The target is a lipocalin-like domain-containing protein from Streptosporangium.

Target sequence: MDLVGAWRLVEWRIAHAGGRISHPFGRDAVGLLCYTSDGYMSATVARAGRPPLRGTGSRQACPQEQAEAFASFFCCSGRYEARDGQVAHDVEMALDPAVTGTIQIHELNFDGDRLILAAVEDGGWHTLIWRRG

Starting minibinder: MKEIELEETYISPNGEELPVKAVLEVYEFGRRGWIAYRLTVTVTRDGKSYTKRFPVNESPLPDPDDDEELLEFADAILAQALEAIEAQ

Predicted structure:
């Protein structure tokens, strides 16, 4: 199976201690993951149906609306390498600046027409399931 | 490459005691030489072993040269890894 191309999010779930399963942006979260043949990646994941910010522009919306928009959207981009059943994302840019400059490694599996990425992060077991877009 | 090994007993939600072996690996990944962390957990039940691997993207990560910090880190995430295995 080949990583190169565009992938649409099917599901993002987190398994927590005690067996609880959550979906950070809901079961209907949307996302686009792209890998280029020359070694770049871009990922965007969002809650479906995010309300537009009010005011004369997004930068003048009230702080609570800005925080909600920030908390319901994930993006990062950079370079990638895939080998030995893993993919590493060398994050060059991200919505959350704390993610910039980090290396995000996922276990990589193909299941039929689906790409499955998994890793431990923030005390939870993340699984992201993708299909060709 | 470095490995830190743990052996523990996992007590499942129904009270069953299961032997567990875990290995925290610290290794280089990719041509840029990134330092990567991966936890491999093996749980044995009725003579059968089940193994799962967990790349670790926690922040902050432990110092790769401090074995005591690595061991404390591995122990802290192992209980959560075992719960995730049971949930699947």
């Amino acid at each position: 199976m080949d990583l190169v191309g565009a992938w649409r999010l099917v599901e993002w779930r987190i398994a927590h201690a005690g067996g609880r399963i959550s979906h950070p942006f809901g079961r209907d979260a949307v996302g686009l993951l792209c890998y280029t043949s020359d070694g770049y990646m871009s990922a965007t994941v969002a809650r479906a149906g995010r309300p537009p910010l009010r005011g004369t522009g997004s930068r003048q919306a009230c702080p609570q609306e800005q925080a909600e928009a920030f908390a319901s959207f994930f993006c990062c981009s950079g370079r990638y390498e895939a080998r030995d059943g893993q993919v590493a994302h060398d994050v060059e840019m991200a919505l959350d600046p704390a993610v910039t400059g980090t290396i995000q490694i996922h276990e990589l599996n193909f299941d039929g027409d689906r790409l499955i990425l998994a890793a431990v992060e923030d005390g939870g077991w993340h699984t992201l399931i993708w299909r060709r877009g | 490459m470095k490995e830190i090994e743990l052996e523990e007993t996992y007590i499942s939600p129904n009270g069953e005691e299961l032997p567990v072996k875990a290995v925290l690996e610290v290794y280089e990944f990719g041509r840029r030489g990134w330092i990567a962390y991966r936890l491999t957990v093996t749980v044995t039940r009725d003579g059968k072993s089940y193994t799962k691997r967990f790349p670790v993207n926690e922040s902050p990560l432990p110092d790769p040269d401090d074995d005591e910090e690595l061991l404390e880190f591995a122990d802290a995430i192992l209980a959560q890894a075992l719960e995730a295995i049971e949930a699947q």

All structures and binding changes described here are computed predictions, unconfirmed by measurement.

## Tryptophan 34 to aspartate

Predicted binding holds when binder tryptophan 34 becomes aspartate. The loop's indole ring lies against the target's Glu81, Ala88, Asp90 and Ile103, whereas aspartate reaches only Ile103. The ring appears dispensable, although new contacts from neighbouring binder residues may compensate. The starting design remains the baseline.

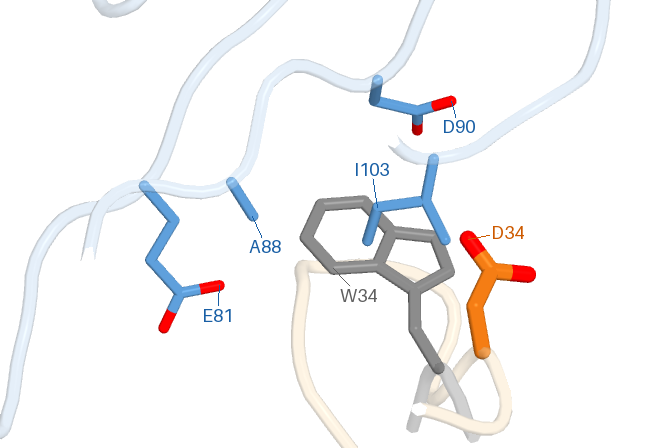
Tryptophan 34 to aspartate beside Glu81, Ala88, Asp90 and Ile103, with the old side chain gray, the new one orange and target residues blue. Here and below, any dashes link polar atoms that lie close in one sampled model; some don't hold up in repeat predictions, and the text doesn't count them.

## Glutamate 58 to histidine

Replacing binder glutamate 58 with histidine brings no appreciable change in predicted binding. Glutamate hydrogen-bonds to the target backbone at Asp122 and Gly123, but sits near Asp122's negative charge. Histidine only grazes Asp122, so lost bonds and relieved repulsion may cancel. Glutamate stays.

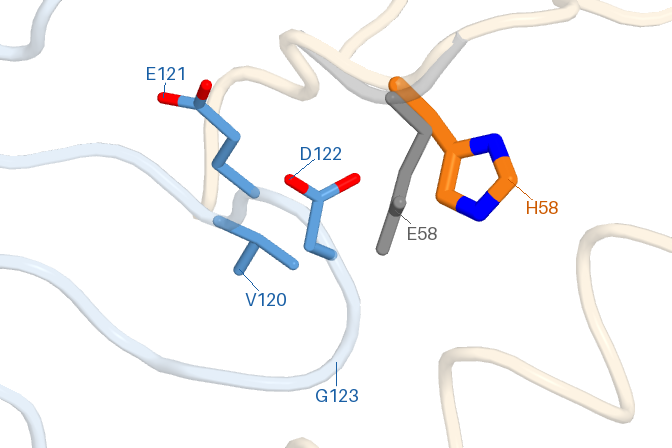
Glutamate 58 to histidine beside the target's Val120, Glu121, Asp122 and Gly123.

## Phenylalanine 54 to valine

The variant changing binder phenylalanine 54 to valine about matches the baseline in computed affinity. This strand position keeps its contacts with the target's Val120 and Trp125 and adds Ala119, suggesting that a smaller hydrophobic group suffices. Phenylalanine is retained.

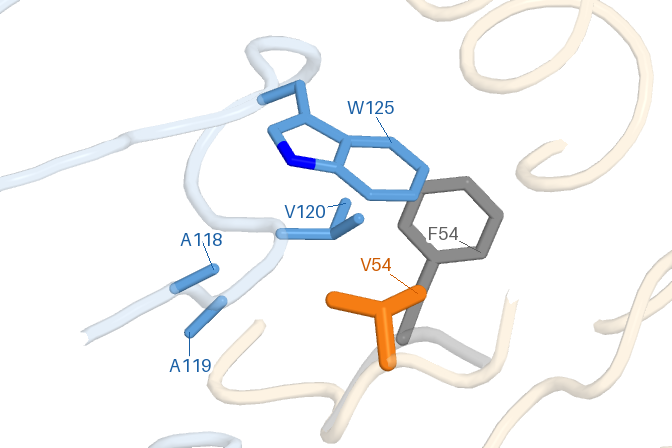
Phenylalanine 54 to valine with the target's Ala118, Ala119, Val120 and Trp125.

## Valine 56 to isoleucine

With binder valine 56 changed to isoleucine, the variant is predicted to outperform the baseline. Both side chains merely brush the target's Val120 from their loop, so the contacts do not explain the gain. Ile56 joins the baseline.

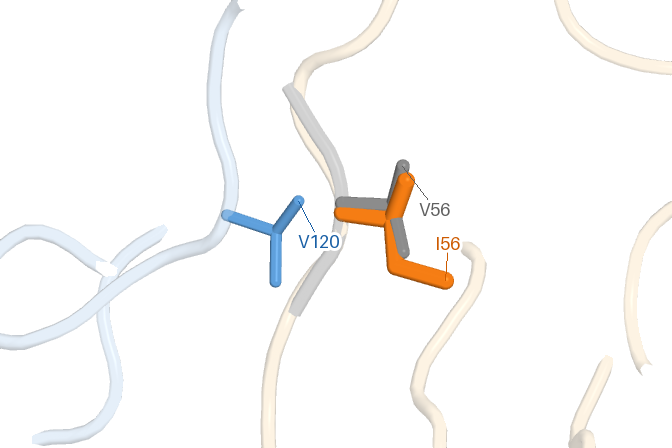
Valine 56 to isoleucine near the target's Val120.

## Phenylalanine 29 to leucine

For binder phenylalanine 29 to leucine, the prediction is that binding deteriorates. The loop's aromatic ring rests on the target's Glu81, Arg83, Gln86 and Ala88. The leucine variant cannot be placed reliably, so its contacts are unknown, but a flat ring plausibly covers these strand residues better than a branched chain. Phenylalanine stays.

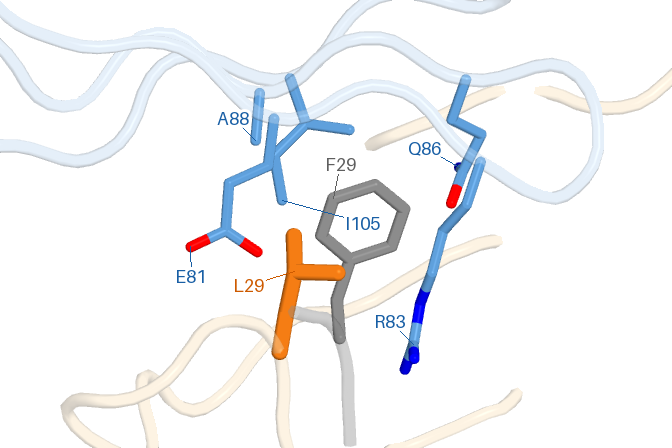
Phenylalanine 29 to leucine with the target's Glu81, Arg83, Gln86, Ala88 and Ile105.

## Proline 55 to arginine

Modelled binding worsens sharply when binder proline 55 becomes arginine. Proline nestles against the target's Ile105, His106 and Glu107, and its backbone hydrogen-bonds to that of Val120. No dependable arrangement emerges for arginine, whose long, charged side chain probably cannot fit where the backbones approach so closely. It is discarded.

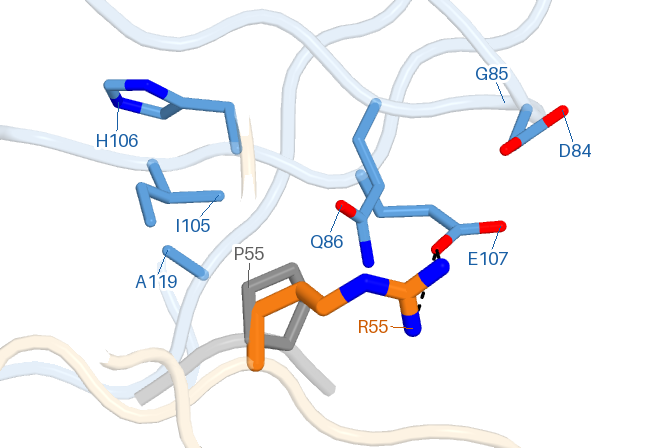
Proline 55 to arginine amid target residues including Gln86, Ile105, His106 and Glu107.

## Phenylalanine 29 to aspartate

Changing binder phenylalanine 29 to aspartate produces a large decrease in predicted binding. The geometry of this complex is uncertain. Aspartate would remove the ring's broad nonpolar surface and put a negative charge near the target's Glu81, which may explain why it fares worse than leucine. The baseline stands.

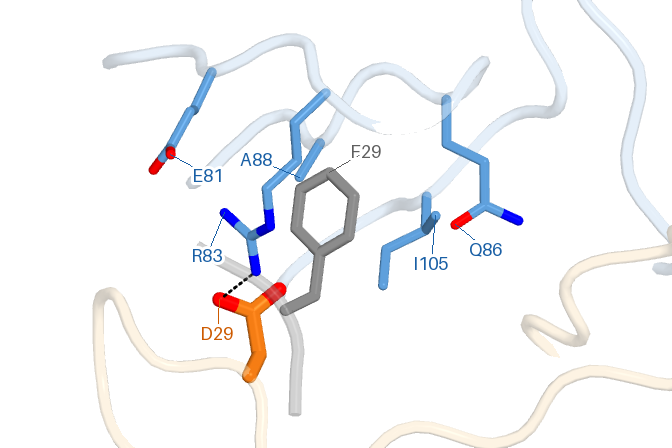
Phenylalanine 29 to aspartate with the target's Glu81, Arg83, Gln86, Ala88 and Ile105.

## Asparagine 57 to aspartate

The variant changing binder asparagine 57 to aspartate falls far below the baseline in computed affinity. Asparagine contacts the target's Gln104 and Ile105, bonding to the Ile105 backbone through its side chain and to Val120 backbone to backbone. Aspartate yields no trustworthy model. Since its shape is similar, the likely causes are the added charge and the lost hydrogen-bond donor. Asparagine stays.

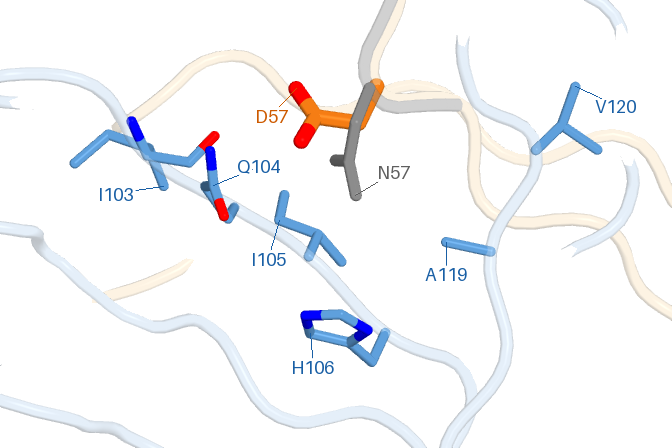
Asparagine 57 to aspartate among target residues including Gln104, Ile105 and Val120.

## Glutamate 83 to phenylalanine

With binder glutamate 83 changed to phenylalanine, the variant is expected to match the baseline. This helix position keeps touching the target's Ala17 and trades a hydrogen bond to the Gly18 backbone for packing against that residue. The exchange seems even and is not adopted.

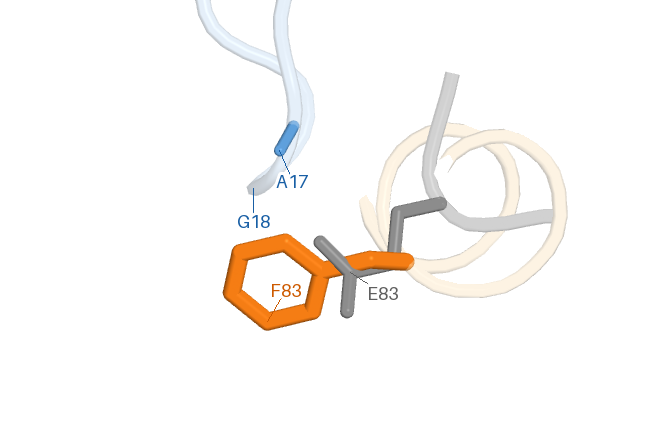
Glutamate 83 to phenylalanine beside the target's Ala17 and Gly18.

## Arginine 32 to lysine

For binder arginine 32 to lysine, predicted binding holds steady. Both form a salt bridge with the target's Asp90. Lysine avoids the nearby positive charge of target Arg79, while binder Gln80 loses a hydrogen bond to target Trp125. Either cation seems adequate, and arginine remains.

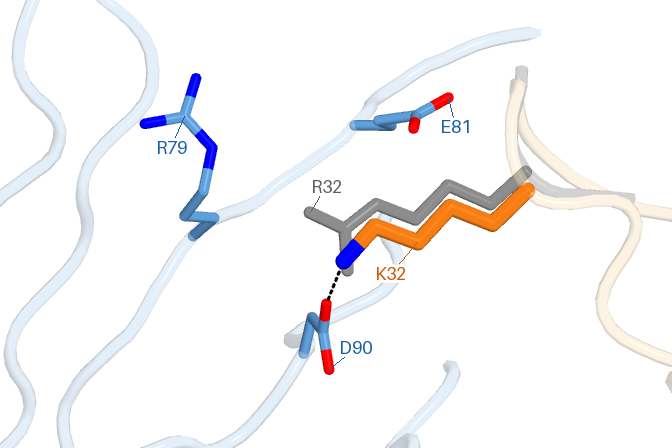
Arginine 32 to lysine with the target's Arg79, Glu81 and Asp90.

## Proline 55 to alanine

Predicted binding improves when binder proline 55 becomes alanine. Alanine preserves the packing against the target's Ile105, His106 and Glu107 and the backbone bond to Val120. Unlike proline it has a backbone NH, and a new backbone hydrogen bond to Glu107 appears. That bond, achieved without arginine's bulk, may explain the gain, as may new bonds from binder Glu28 and Arg38 to target Arg83 and Asp84. Ala55 is carried forward.

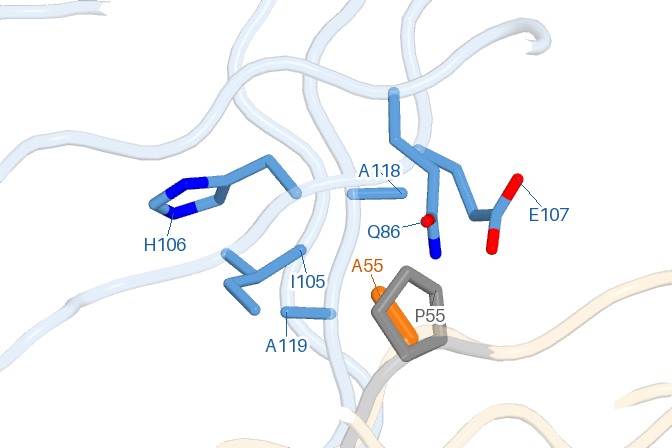
Proline 55 to alanine amid target residues including Ile105, His106 and Glu107.

## Alanine 84 to isoleucine

Replacing binder alanine 84 with isoleucine brings an increase in predicted binding. This helix position meets the target's Trp125 in both models, and the larger hydrophobic side chain presumably covers more of the indole. Although binder Ala87 loses touch with target Gly19, Ile84 enters the baseline.

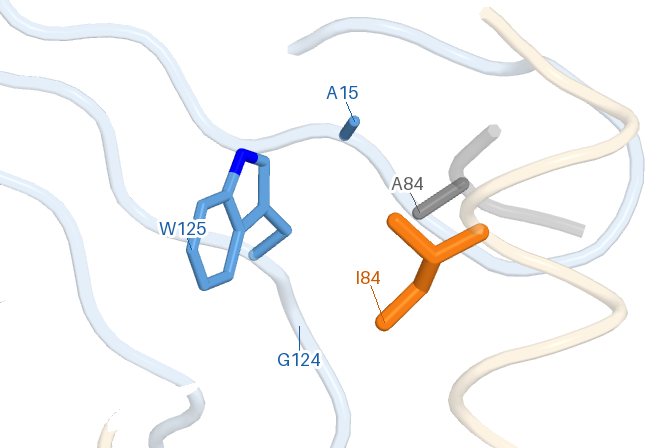
Alanine 84 to isoleucine with the target's Ala15, Gly124 and Trp125.

## Glutamine 80 to isoleucine

The variant changing binder glutamine 80 to isoleucine exceeds the baseline in computed affinity. Glutamine only skims the target's Val120 and Gly123. Isoleucine settles against Gly123, and binder Ile84, a helical turn away, now reaches target Ala15. A more continuous nonpolar face may seat the helix better. Ile80 is kept.

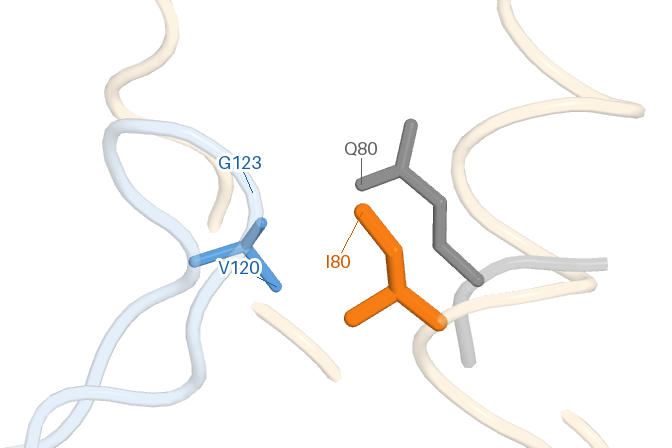
Glutamine 80 to isoleucine near the target's Val120 and Gly123.

## Replacements at 34, 49 and 81

With binder tryptophan 34 changed to aspartate, serine 49 to glutamate and alanine 81 to isoleucine, the variant is predicted to outperform the baseline. Position 34 still touches the target's Ile103 but now brings a like charge near Asp90, and position 49 has no lasting target contact in either form. Ile81 reaches target Val120, which alanine did not steadily touch. That packing is a plausible contributor, especially as Asp34 alone was neutral earlier, but no replacement can be credited separately. All three are carried forward.

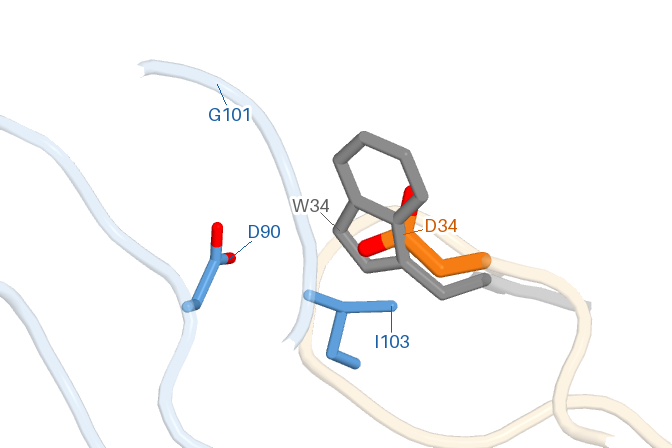
Tryptophan 34 to aspartate with the target's Asp90, Gly101 and Ile103.

## Replacements at 29, 33 and 84

For binder phenylalanine 29 to leucine, glycine 33 to arginine and isoleucine 84 to alanine together, predicted binding deteriorates. Leu29 shifts toward the target's Ile103, keeping Ala88 and Ile105 but leaving Glu81, Arg83 and Gln86. Ala84 retains Ala15 but gives up His16, Gly124 and Trp125. Neither residue at 33 engages the target consistently. The losses agree with the earlier single replacements at 29 and 84, though their shares cannot be separated here. None is kept.

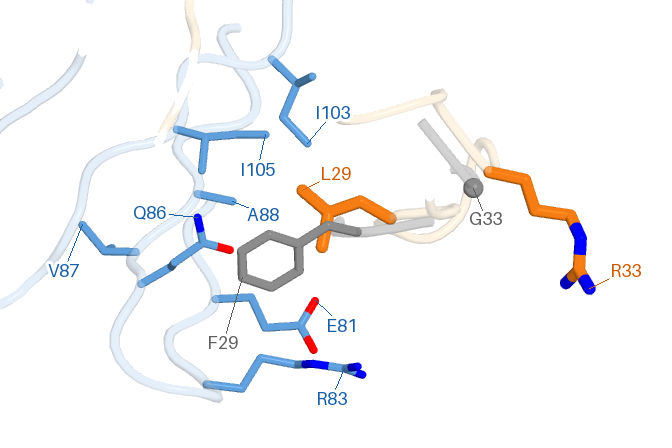
Phenylalanine 29 to leucine and glycine 33 to arginine, with target residues including Glu81, Arg83, Gln86 and Ala88.

## Phenylalanine 54 to tryptophan

Modelled binding worsens when binder phenylalanine 54 becomes tryptophan. Both rings contact the target's Val120 and Trp125, but with tryptophan, binder Ile81 loses Val120 and Ile84 loses Trp125. Since the smaller valine was tolerated earlier, the extra bulk probably crowds the helix off this shared patch. Phenylalanine stays.

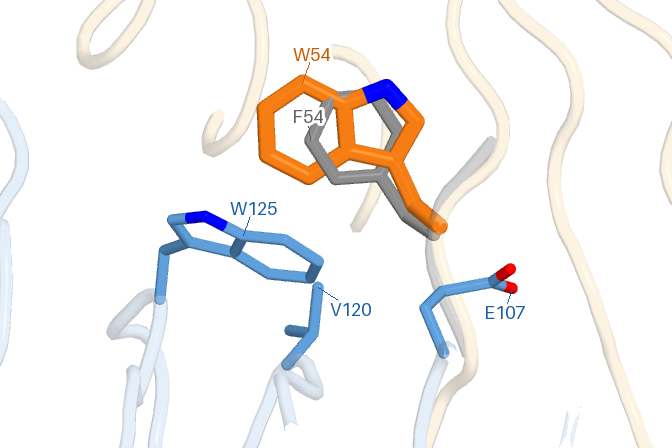
Phenylalanine 54 to tryptophan with the target's Glu107, Val120 and Trp125.

## What the predictions favor

The best design carries Asp34, Glu49, Ala55, Ile56, Ile80, Ile81 and Ile84. It is predicted to bind far better than the starting design, with a confidently modelled interface.

Final sequence: MKEIELEETYISPNGEELPVKAVLEVYEFGRRGDIAYRLTVTVTRDGKEYTKRFAINESPLPDPDDDEELLEFADAILAIILEIIEAQ

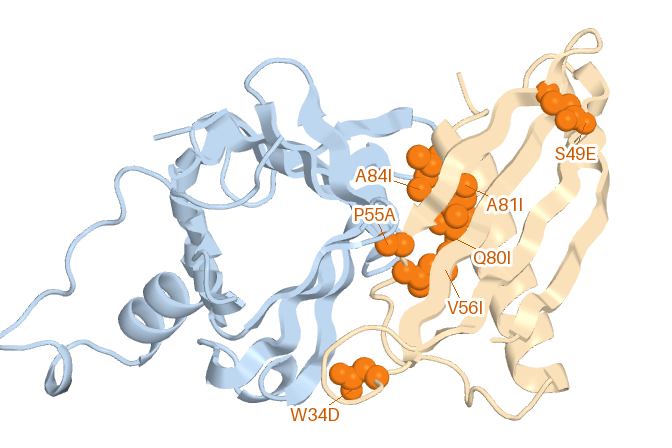
The final complex, with the target pale blue, the binder pale orange and side chains that differ from the start as orange spheres.

The predictions favor a binder that hydrogen-bonds closely along the target's strands at Ile105, Glu107 and Val120. Binder position 55 is best small, with a free backbone NH, and 57 needs asparagine's neutral amide. Phenylalanine at 29 covers the target surface around Glu81, Arg83, Gln86 and Ala88.

They also favor hydrophobic cover for the target's Val120, Gly123 and Trp125, supplied by phenylalanine or valine at binder position 54 and isoleucines at 80 and 84, with Ile81 supported only in combination. Isoleucine is preferred at 56 for reasons that remain unclear. Binder positions 34, 58 and 83 tolerate the replacements tried, and either arginine or lysine at 32 pairs with target Asp90.

The replacements to avoid are arginine at 55, aspartate at 57, leucine or aspartate at 29, and tryptophan at 54.